The target was a PadR family transcriptional regulator from Streptomyces xanthochromogenes.

Target sequence: MLELSILGFLYEEPLHGYELKERIRGLSGHIRPVSDGALYPAITRLVKAGALAQHTEPGSGAAPRRILSLTDAGRADLLDRLRHPKDVEITDGQRFFTLLAFLRHLPDPAGQAAVLKRRQAFLDTPASFFYRDGEPVAAEQAPDLFRQGMLRIARATGAAEKKWLAEAIGELASP

Starting minibinder sequence: DDDDEDERLASELSERFKRLFRANRGDAEEALRLAEELKASFAANSSSDVTLMFSYVLDSSFDSFLRSQ

Predicted complex (target, then binder):
């Protein structure tokens, strides 16, 4: 998901490495800080793959600034990742949230809706901790306060997400 | 493996640059000169790919330092 965020922010505009880091931190840094140990190896891999290019500009001060930008191959890579996410990118809530941050870059509403429909289908699957022997587990039947909390919170967030998904899919079908 | 080692090196070098820049506030040219020497020391037995990564770490750390002036 770090590579998706790198590609996604650079799709919008060229950035210096620290600017890119700050954009990624703004997206999810309150939940998971971006470390230099993760960021710069990822940038280097994308440059080696031909997805990113760098351009040197005169800096404000003692050194030139290296500006990162997306190549045509990098743009195609981003769009492919958004159009064809892996199953774990649909089922993991944080990974799915990262997809949502950049899904506007897909040019076609049908492609955007296809991703949302995969998440919707996942959330509608009855084989989760909400069920026992095919029947919903009532929150009142939970064995303790904290298990009750898990059920109530997960159901409330799932309901809110399902509602938004249905509305968004409907909007994408009638632009 | 190689990805774990790269992550360790990037983290270590980033911390070294931060300390170096803090010690040289007010003299950006000297701070950069010392940082380039430190990068060269790390790169002495490193591949070209790892050396490129070190340049990105230096750029970001130096820009952060300049913004704090």
């Amino acid at each position: 998901m770090l590579e998706l965020s790198i590609l996604g922010f650079l799709y919008e505009e060229p950035l210096h490495g620290y600017e890119l880091k700050e954009r990624i931190r703004g997206l999810s840094g309150h939940i998971r800080p971006v470390s230099d140990g993760a960021l710069y190896p990822a940038i280097t891999r994308l440059v080696k793959a031909g997805a990113l290019a760098q351009h040197t500009e005169p800096g404000s001060g003692a050194a030139p600034r290296r500006i990162l930008s997306l190549t045509d191959a990098g743009r195609a890579d981003l769009l492919d990742r958004l159009r064809h996410p892996k199953d774990v990118e649909i089922t993991d809530g944080q990974r799915f949230f990262t997809l949502l941050a950049f899904l506007r870059h897909l040019p076609d509403p049908a492609g955007q809706a296809a991703v949302l429909k995969r998440r919707q289908a996942f959330l509608d699957t009855p084989a989760s901790f909400f069920y026992r022997d095919g029947e919903p587990v009532a929150a009142e039947q939970a064995p303790d306060l904290f298990r009750q909390g898990m059920l109530r919170i997960a159901r409330a967030t799932g309901a809110a997400e399902k509602k938004w998904l249905a509305e968004a899919i409907g909007e994408l079908a009638s632009p | 493996d190689d990805d774990d080692e790269d992550e360790r090196l990037a983290s270590e070098l980033s911390e070294r640059f931060k300390r170096l820049f803090r010690a040289n506030r007010g003299d950006a040219e000297e701070a950069l000169r010392l940082a380039e020497e430190l990068k060269a020391s790390f790169a002495a037995n490193s591949s070209s790919d790892v050396t490129l990564m070190f340049s990105y770490v230096l750029d970001s750390s130096f820009d952060s330092f300049l913004r704090s002036q």

All structures and binding effects described here are computed predictions, not measurements.

## Mutant 1: V57A

In silico, V57A sharply lowered affinity relative to the starting design. V57, on binder helix 3, had rested against target Y40, and the mutant could not be placed reliably on the target. Alanine probably covered too little of the aromatic ring. Valine was retained.

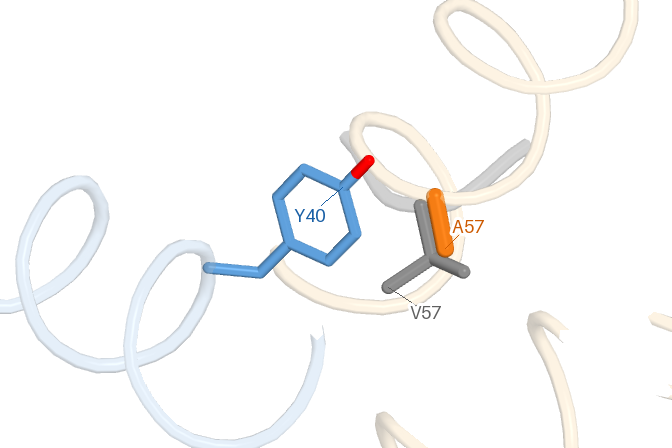
The V57A swap beside target Y40, with the old side chain in gray, the new one in orange and the target in blue. Only one of the repeated predictions is pictured each time, with dashes for its possible hydrogen bonds; some don't hold up in repeat predictions, and the text doesn't count them.

## Mutant 2: M53I and D63Y

Benchmarked against the running best, the M53I/D63Y mutant ranked far lower for predicted binding and was dropped. On binder helix 3, M53 had lain across target Y40, P41 and T44, while D63 had touched target Y18 and formed a salt bridge with target R65. No dependable complex emerged. Either the shorter, branched isoleucine or the lost negative charge could have been responsible.

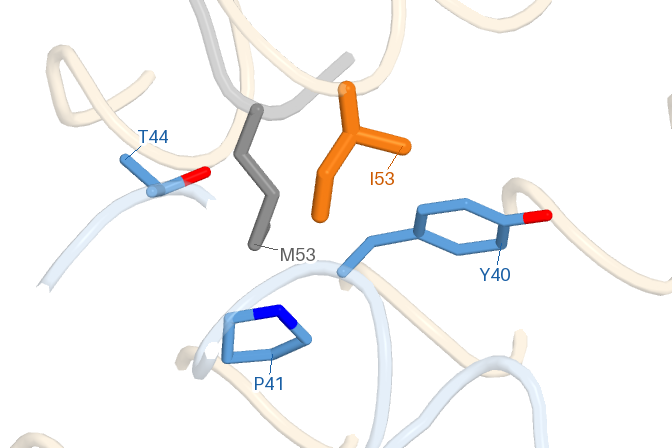
M53I overlaid on the earlier design's pose, with target Y40, P41 and T44.

## Mutant 3: S14N

For S14N, computed affinity was lower than that of the running best. S14, on binder helix 1, had hydrogen-bonded to target D36, and the mutant's binding mode was uncertain. Asparagine can also donate a hydrogen bond, but its larger amide may not have suited the spacing. Serine stayed.

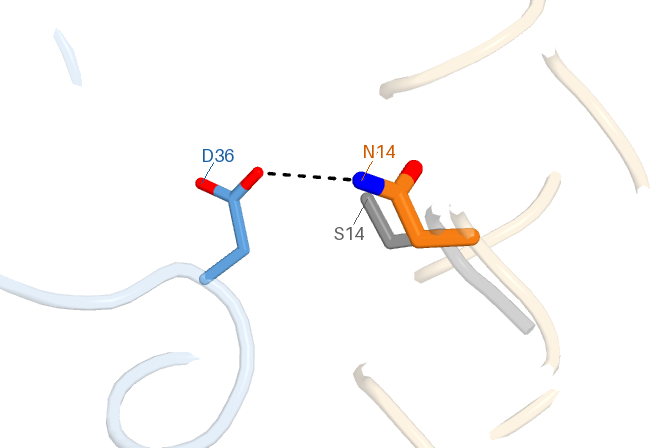
S14N beside target D36.

## Mutant 4: D59E and L66Y

There was reason to expect that D59E with L66Y made binding stronger, and this mutant became the running best. On binder helix 3, E59 preserved the salt bridge to target R66 and added a hydrogen bond to its backbone, plausibly through glutamate's longer reach. Binder L66 had only grazed target S60, and Y66 found no lasting partner.

Nearby, binder R67 left target Y18 for R65 and the A63 backbone, binder S68 met target Y18, and binder Y56 stopped packing against target Q54. The contacts pointed toward D59E, although neither swap was tested alone.

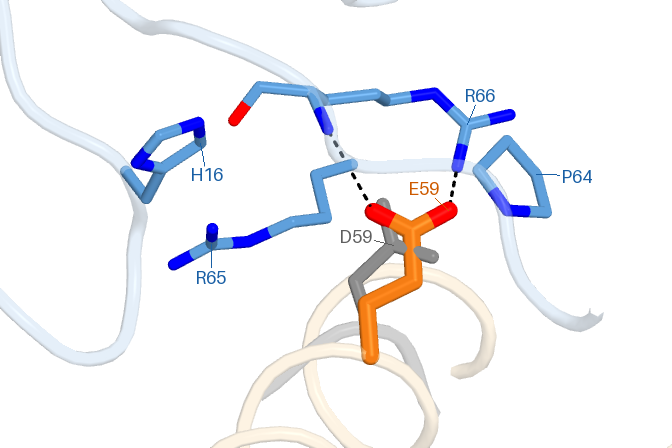
D59E with target H16, P64, R65 and R66.

## Mutant 5: L52I and E59K

Combining L52I with E59K seemed to hurt modelled binding badly, and neither swap was kept. L52, on binder helix 3, had only brushed target V47 and Q54, whereas binder E59 had paired with target R66. Lysine would set one positive charge against another, a likely explanation, but the mutant gave no trustworthy pose and isoleucine may also have contributed.

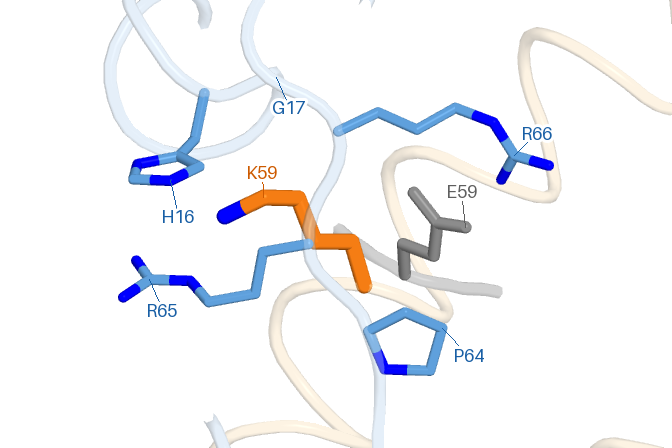
E59K superimposed on the earlier design's pose, near target P64, R65 and R66.

## Mutant 6: D3N and E59L

With D3N and E59L, the binder was predicted to hold the target much less firmly, so both were discarded. D3, on binder helix 1, had formed a salt bridge with target R45, as binder E59 had with target R66. Both swaps removed a negative charge facing an arginine, which may explain why no convincing complex was found.

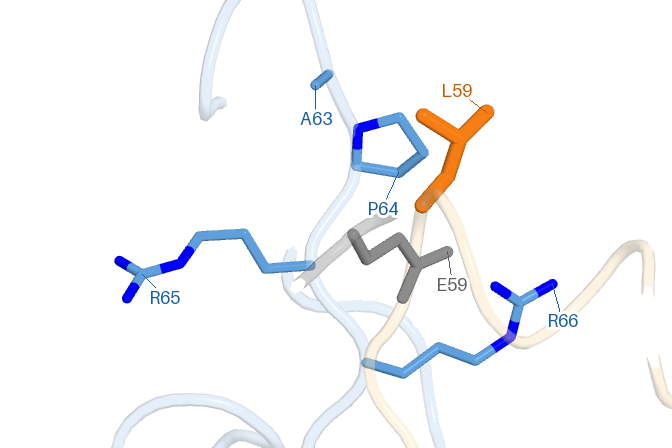
E59L overlaid on the earlier design's pose, with target A63, P64, R65 and R66.

## Mutant 7: D3H and L32E

In silico, D3H with L32E greatly reduced affinity, leaving the running best unchanged. Histidine replaced the acid paired with target R45. L32, on binder helix 2, had leaned on target loop residues A62 and A63, whose methyl groups offer a carboxylate little compensation for losing water. The mutant's placement was unresolved, and the two effects could not be separated.

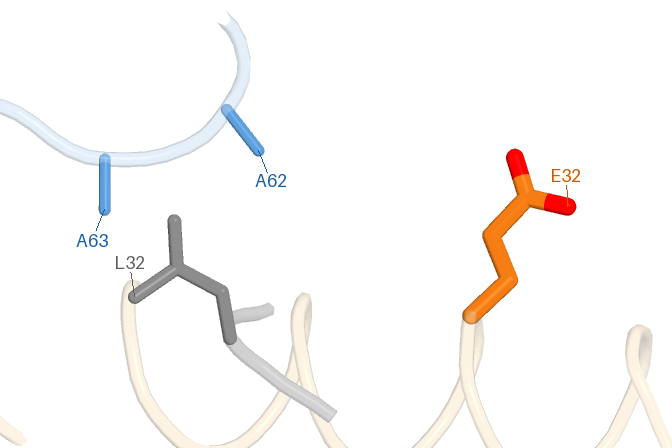
L32E superimposed on the earlier design's pose, beside target A62 and A63.

## Mutant 8: S64E

Compared with the running best, S64E ranked higher for predicted binding and was carried forward. S64, on binder helix 3, had touched target Y18. Glutamate kept that contact and added salt bridges to target K21 and R25. The gain from this single swap most likely came from reaching a basic patch that the short, neutral serine had left unused.

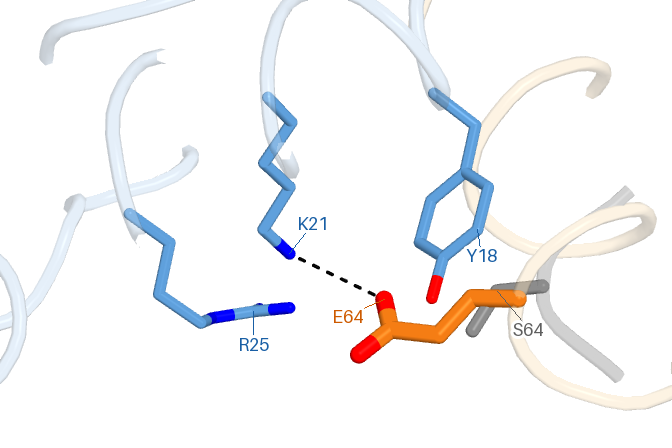
S64E with target Y18, K21 and R25.

## Mutant 9: D3V and L52M

For D3V with L52M, computed affinity was similar to that of the running best, and the pair was not adopted. Binder V3 gave up the salt bridge to target R45 and scarcely reached that residue. Binder L52 had by now settled against target R66, whereas M52 contacted target T44 and V47. Either both changes mattered little or their effects cancelled.

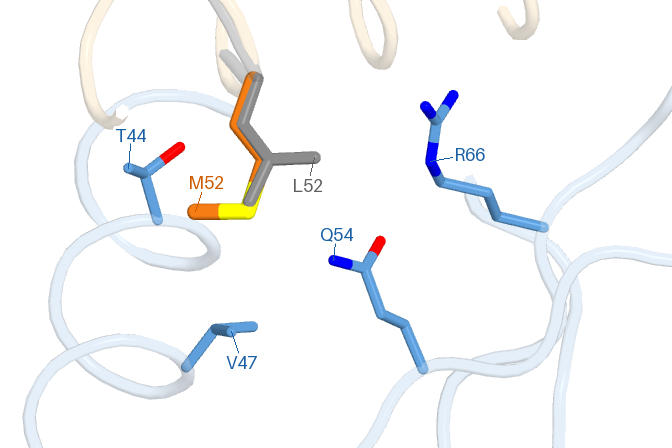
L52M with target T44, V47, Q54 and R66.

## Mutant 10: D49Q and E64I

D49Q with E64I was expected to make binding far weaker and was rejected. On binder helix 3, D49 had paired with target K48, and E64 with target K21 and R25. The mutant had no well-defined bound position, consistent with the loss of charge pairing at two separate sites.

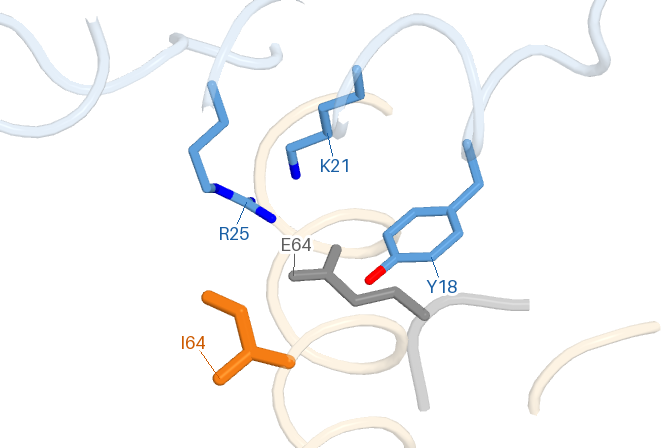
E64I overlaid on the earlier design's pose, with target Y18, K21 and R25.

## Mutant 11: L32K and L52V

The L32K and L52V swaps together appeared to do considerable harm to predicted binding and were set aside. Binder L32 had packed against target A62 and A63, but K32 merely skimmed A63. Binder V52 lost leucine's contact with target R66 and only grazed target Q54, while binder D49 no longer packed against target K48. Reduced nonpolar contact at either swapped position could have contributed.

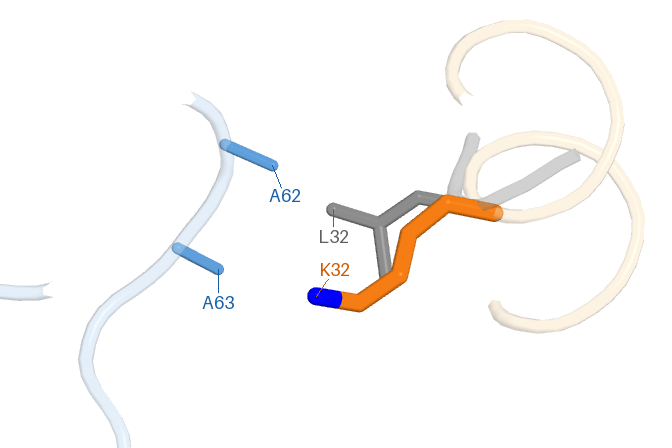
L32K beside target A62 and A63.

## Mutant 12: D3E and Y56F

With D3E and Y56F, the modelled binder held the target more firmly and became the running best. Binder E3 maintained the salt bridge to target R45 and also packed against it. On binder helix 3, Y56 had contacted target Y40, I43, R66 and L68 and hydrogen-bonded to target Q54. F56 lost that bond but kept the other contacts and added packing with target V47 and Q54. This largely nonpolar site may have preferred a ring without a hydroxyl, though D3E could also account for the gain.

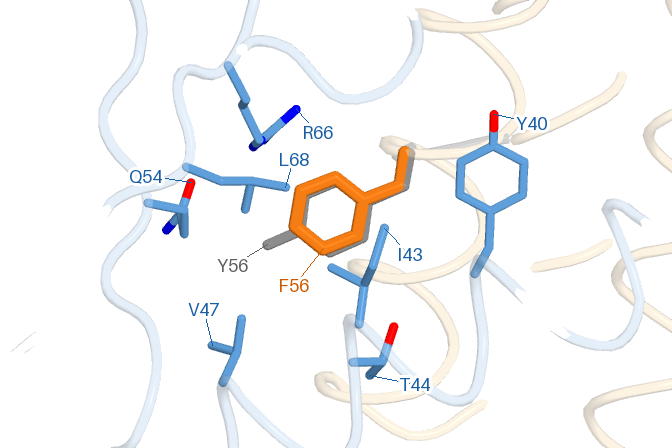
Y56F among target Y40, I43, T44, V47, Q54, R66 and L68.

## Mutant 13: R67H

In silico, R67H lowered affinity, so arginine was retained. R67, on binder helix 3, had hydrogen-bonded to the backbone of target A63 and lain against target R65 despite their like charges. Histidine made no persistent contact. Binder L52 also lost its packing with target R66, binder E59 its hydrogen bond to that residue's backbone, and binder S60 its contact with target Y18. These losses apparently outweighed any relief of repulsion.

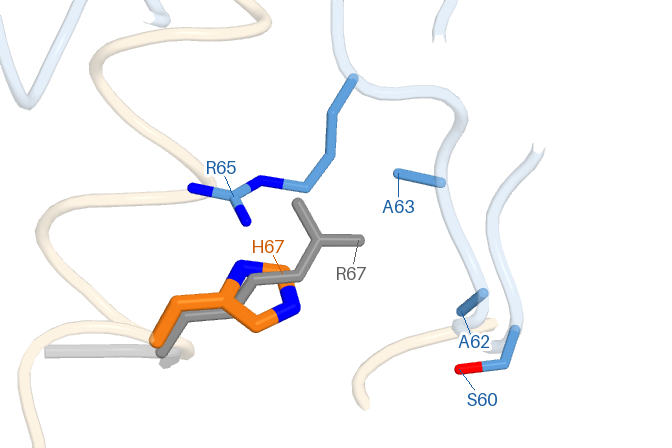
R67H with target S60, A62, A63 and R65.

## Mutant 14: D6M and V57A

Set against the running best, the D6M/V57A mutant ranked lower for computed binding and was not kept. M6, on binder helix 1, touched target P41 as aspartate had, and binder A57 still reached target Y40, so the local contacts did not explain the decline. Elsewhere, binder L52 and S60 parted from target R66 and Y18, respectively. The earlier result for V57A alone made alanine a suspect, while the effect of D6M remained unknown.

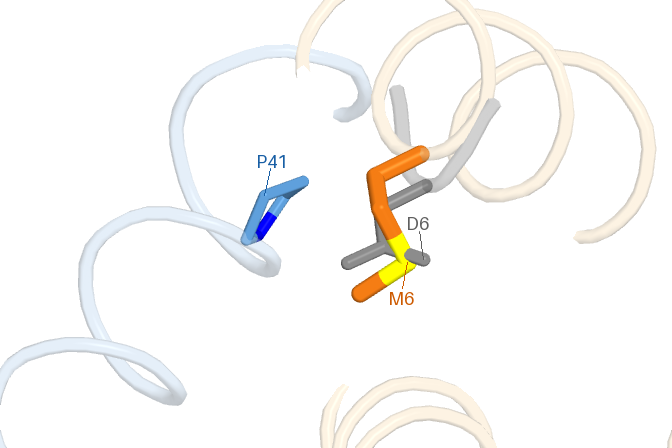
D6M beside target P41.

## Mutant 15: L32V and E64M

For L32V with E64M, predicted affinity was far below that of the running best, and both swaps were dropped. Binder V32 still contacted target A62 and A63, and binder L52 gained a contact with target T44. Binder M64, however, sustained none of glutamate's interactions with target Y18, K21 and R25. That loss was the likelier cause, given the benefit of S64E alone.

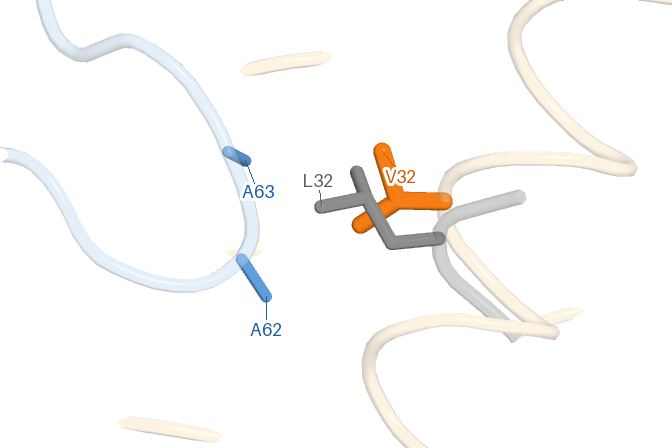
L32V beside target A62 and A63.

## Final design and predicted preferences

The best design overall carried D3E, Y56F, D59E, S64E and L66Y. It ranked far above the starting design for predicted binding, and its interface was modelled with confidence.

Final sequence: DDEDEDERLASELSERFKRLFRANRGDAEEALRLAEELKASFAANSSSDVTLMFSFVLESSFDEFYRSQ

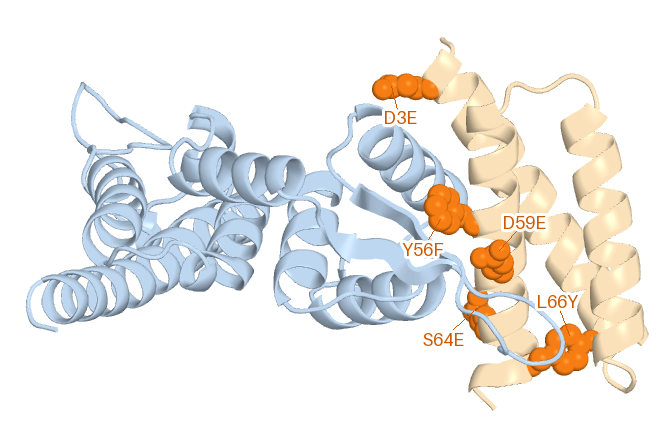
The final complex, with the target in pale blue, the binder in pale orange and side chains that differ from the start as orange spheres.

The predictions favored a nonpolar center on binder helix 3, with M53, F56 and V57 gathered around target Y40, supported by binder L32 against target A62 and A63. Around it, they favored acids facing the target's basic residues: binder E64 with target K21 and R25, E59 with target R66, D63 with target R65, D49 with target K48 and, perhaps less critically, E3 with target R45. Of these, only E64 was isolated by a single swap. Small hydrogen-bonding side chains completed the interface, with binder S14 meeting target D36 and binder S60 meeting target Y18 and Y40, while the long binder R67 reached the backbone of target A63.

Single swaps argued against alanine at binder position 57, asparagine at 14 and histidine at 67. Paired swaps argued, less directly, against a charge at binder position 32, isoleucine at 53, isoleucine or valine at 52, and loss of the acid at 49, 59, 63 or 64.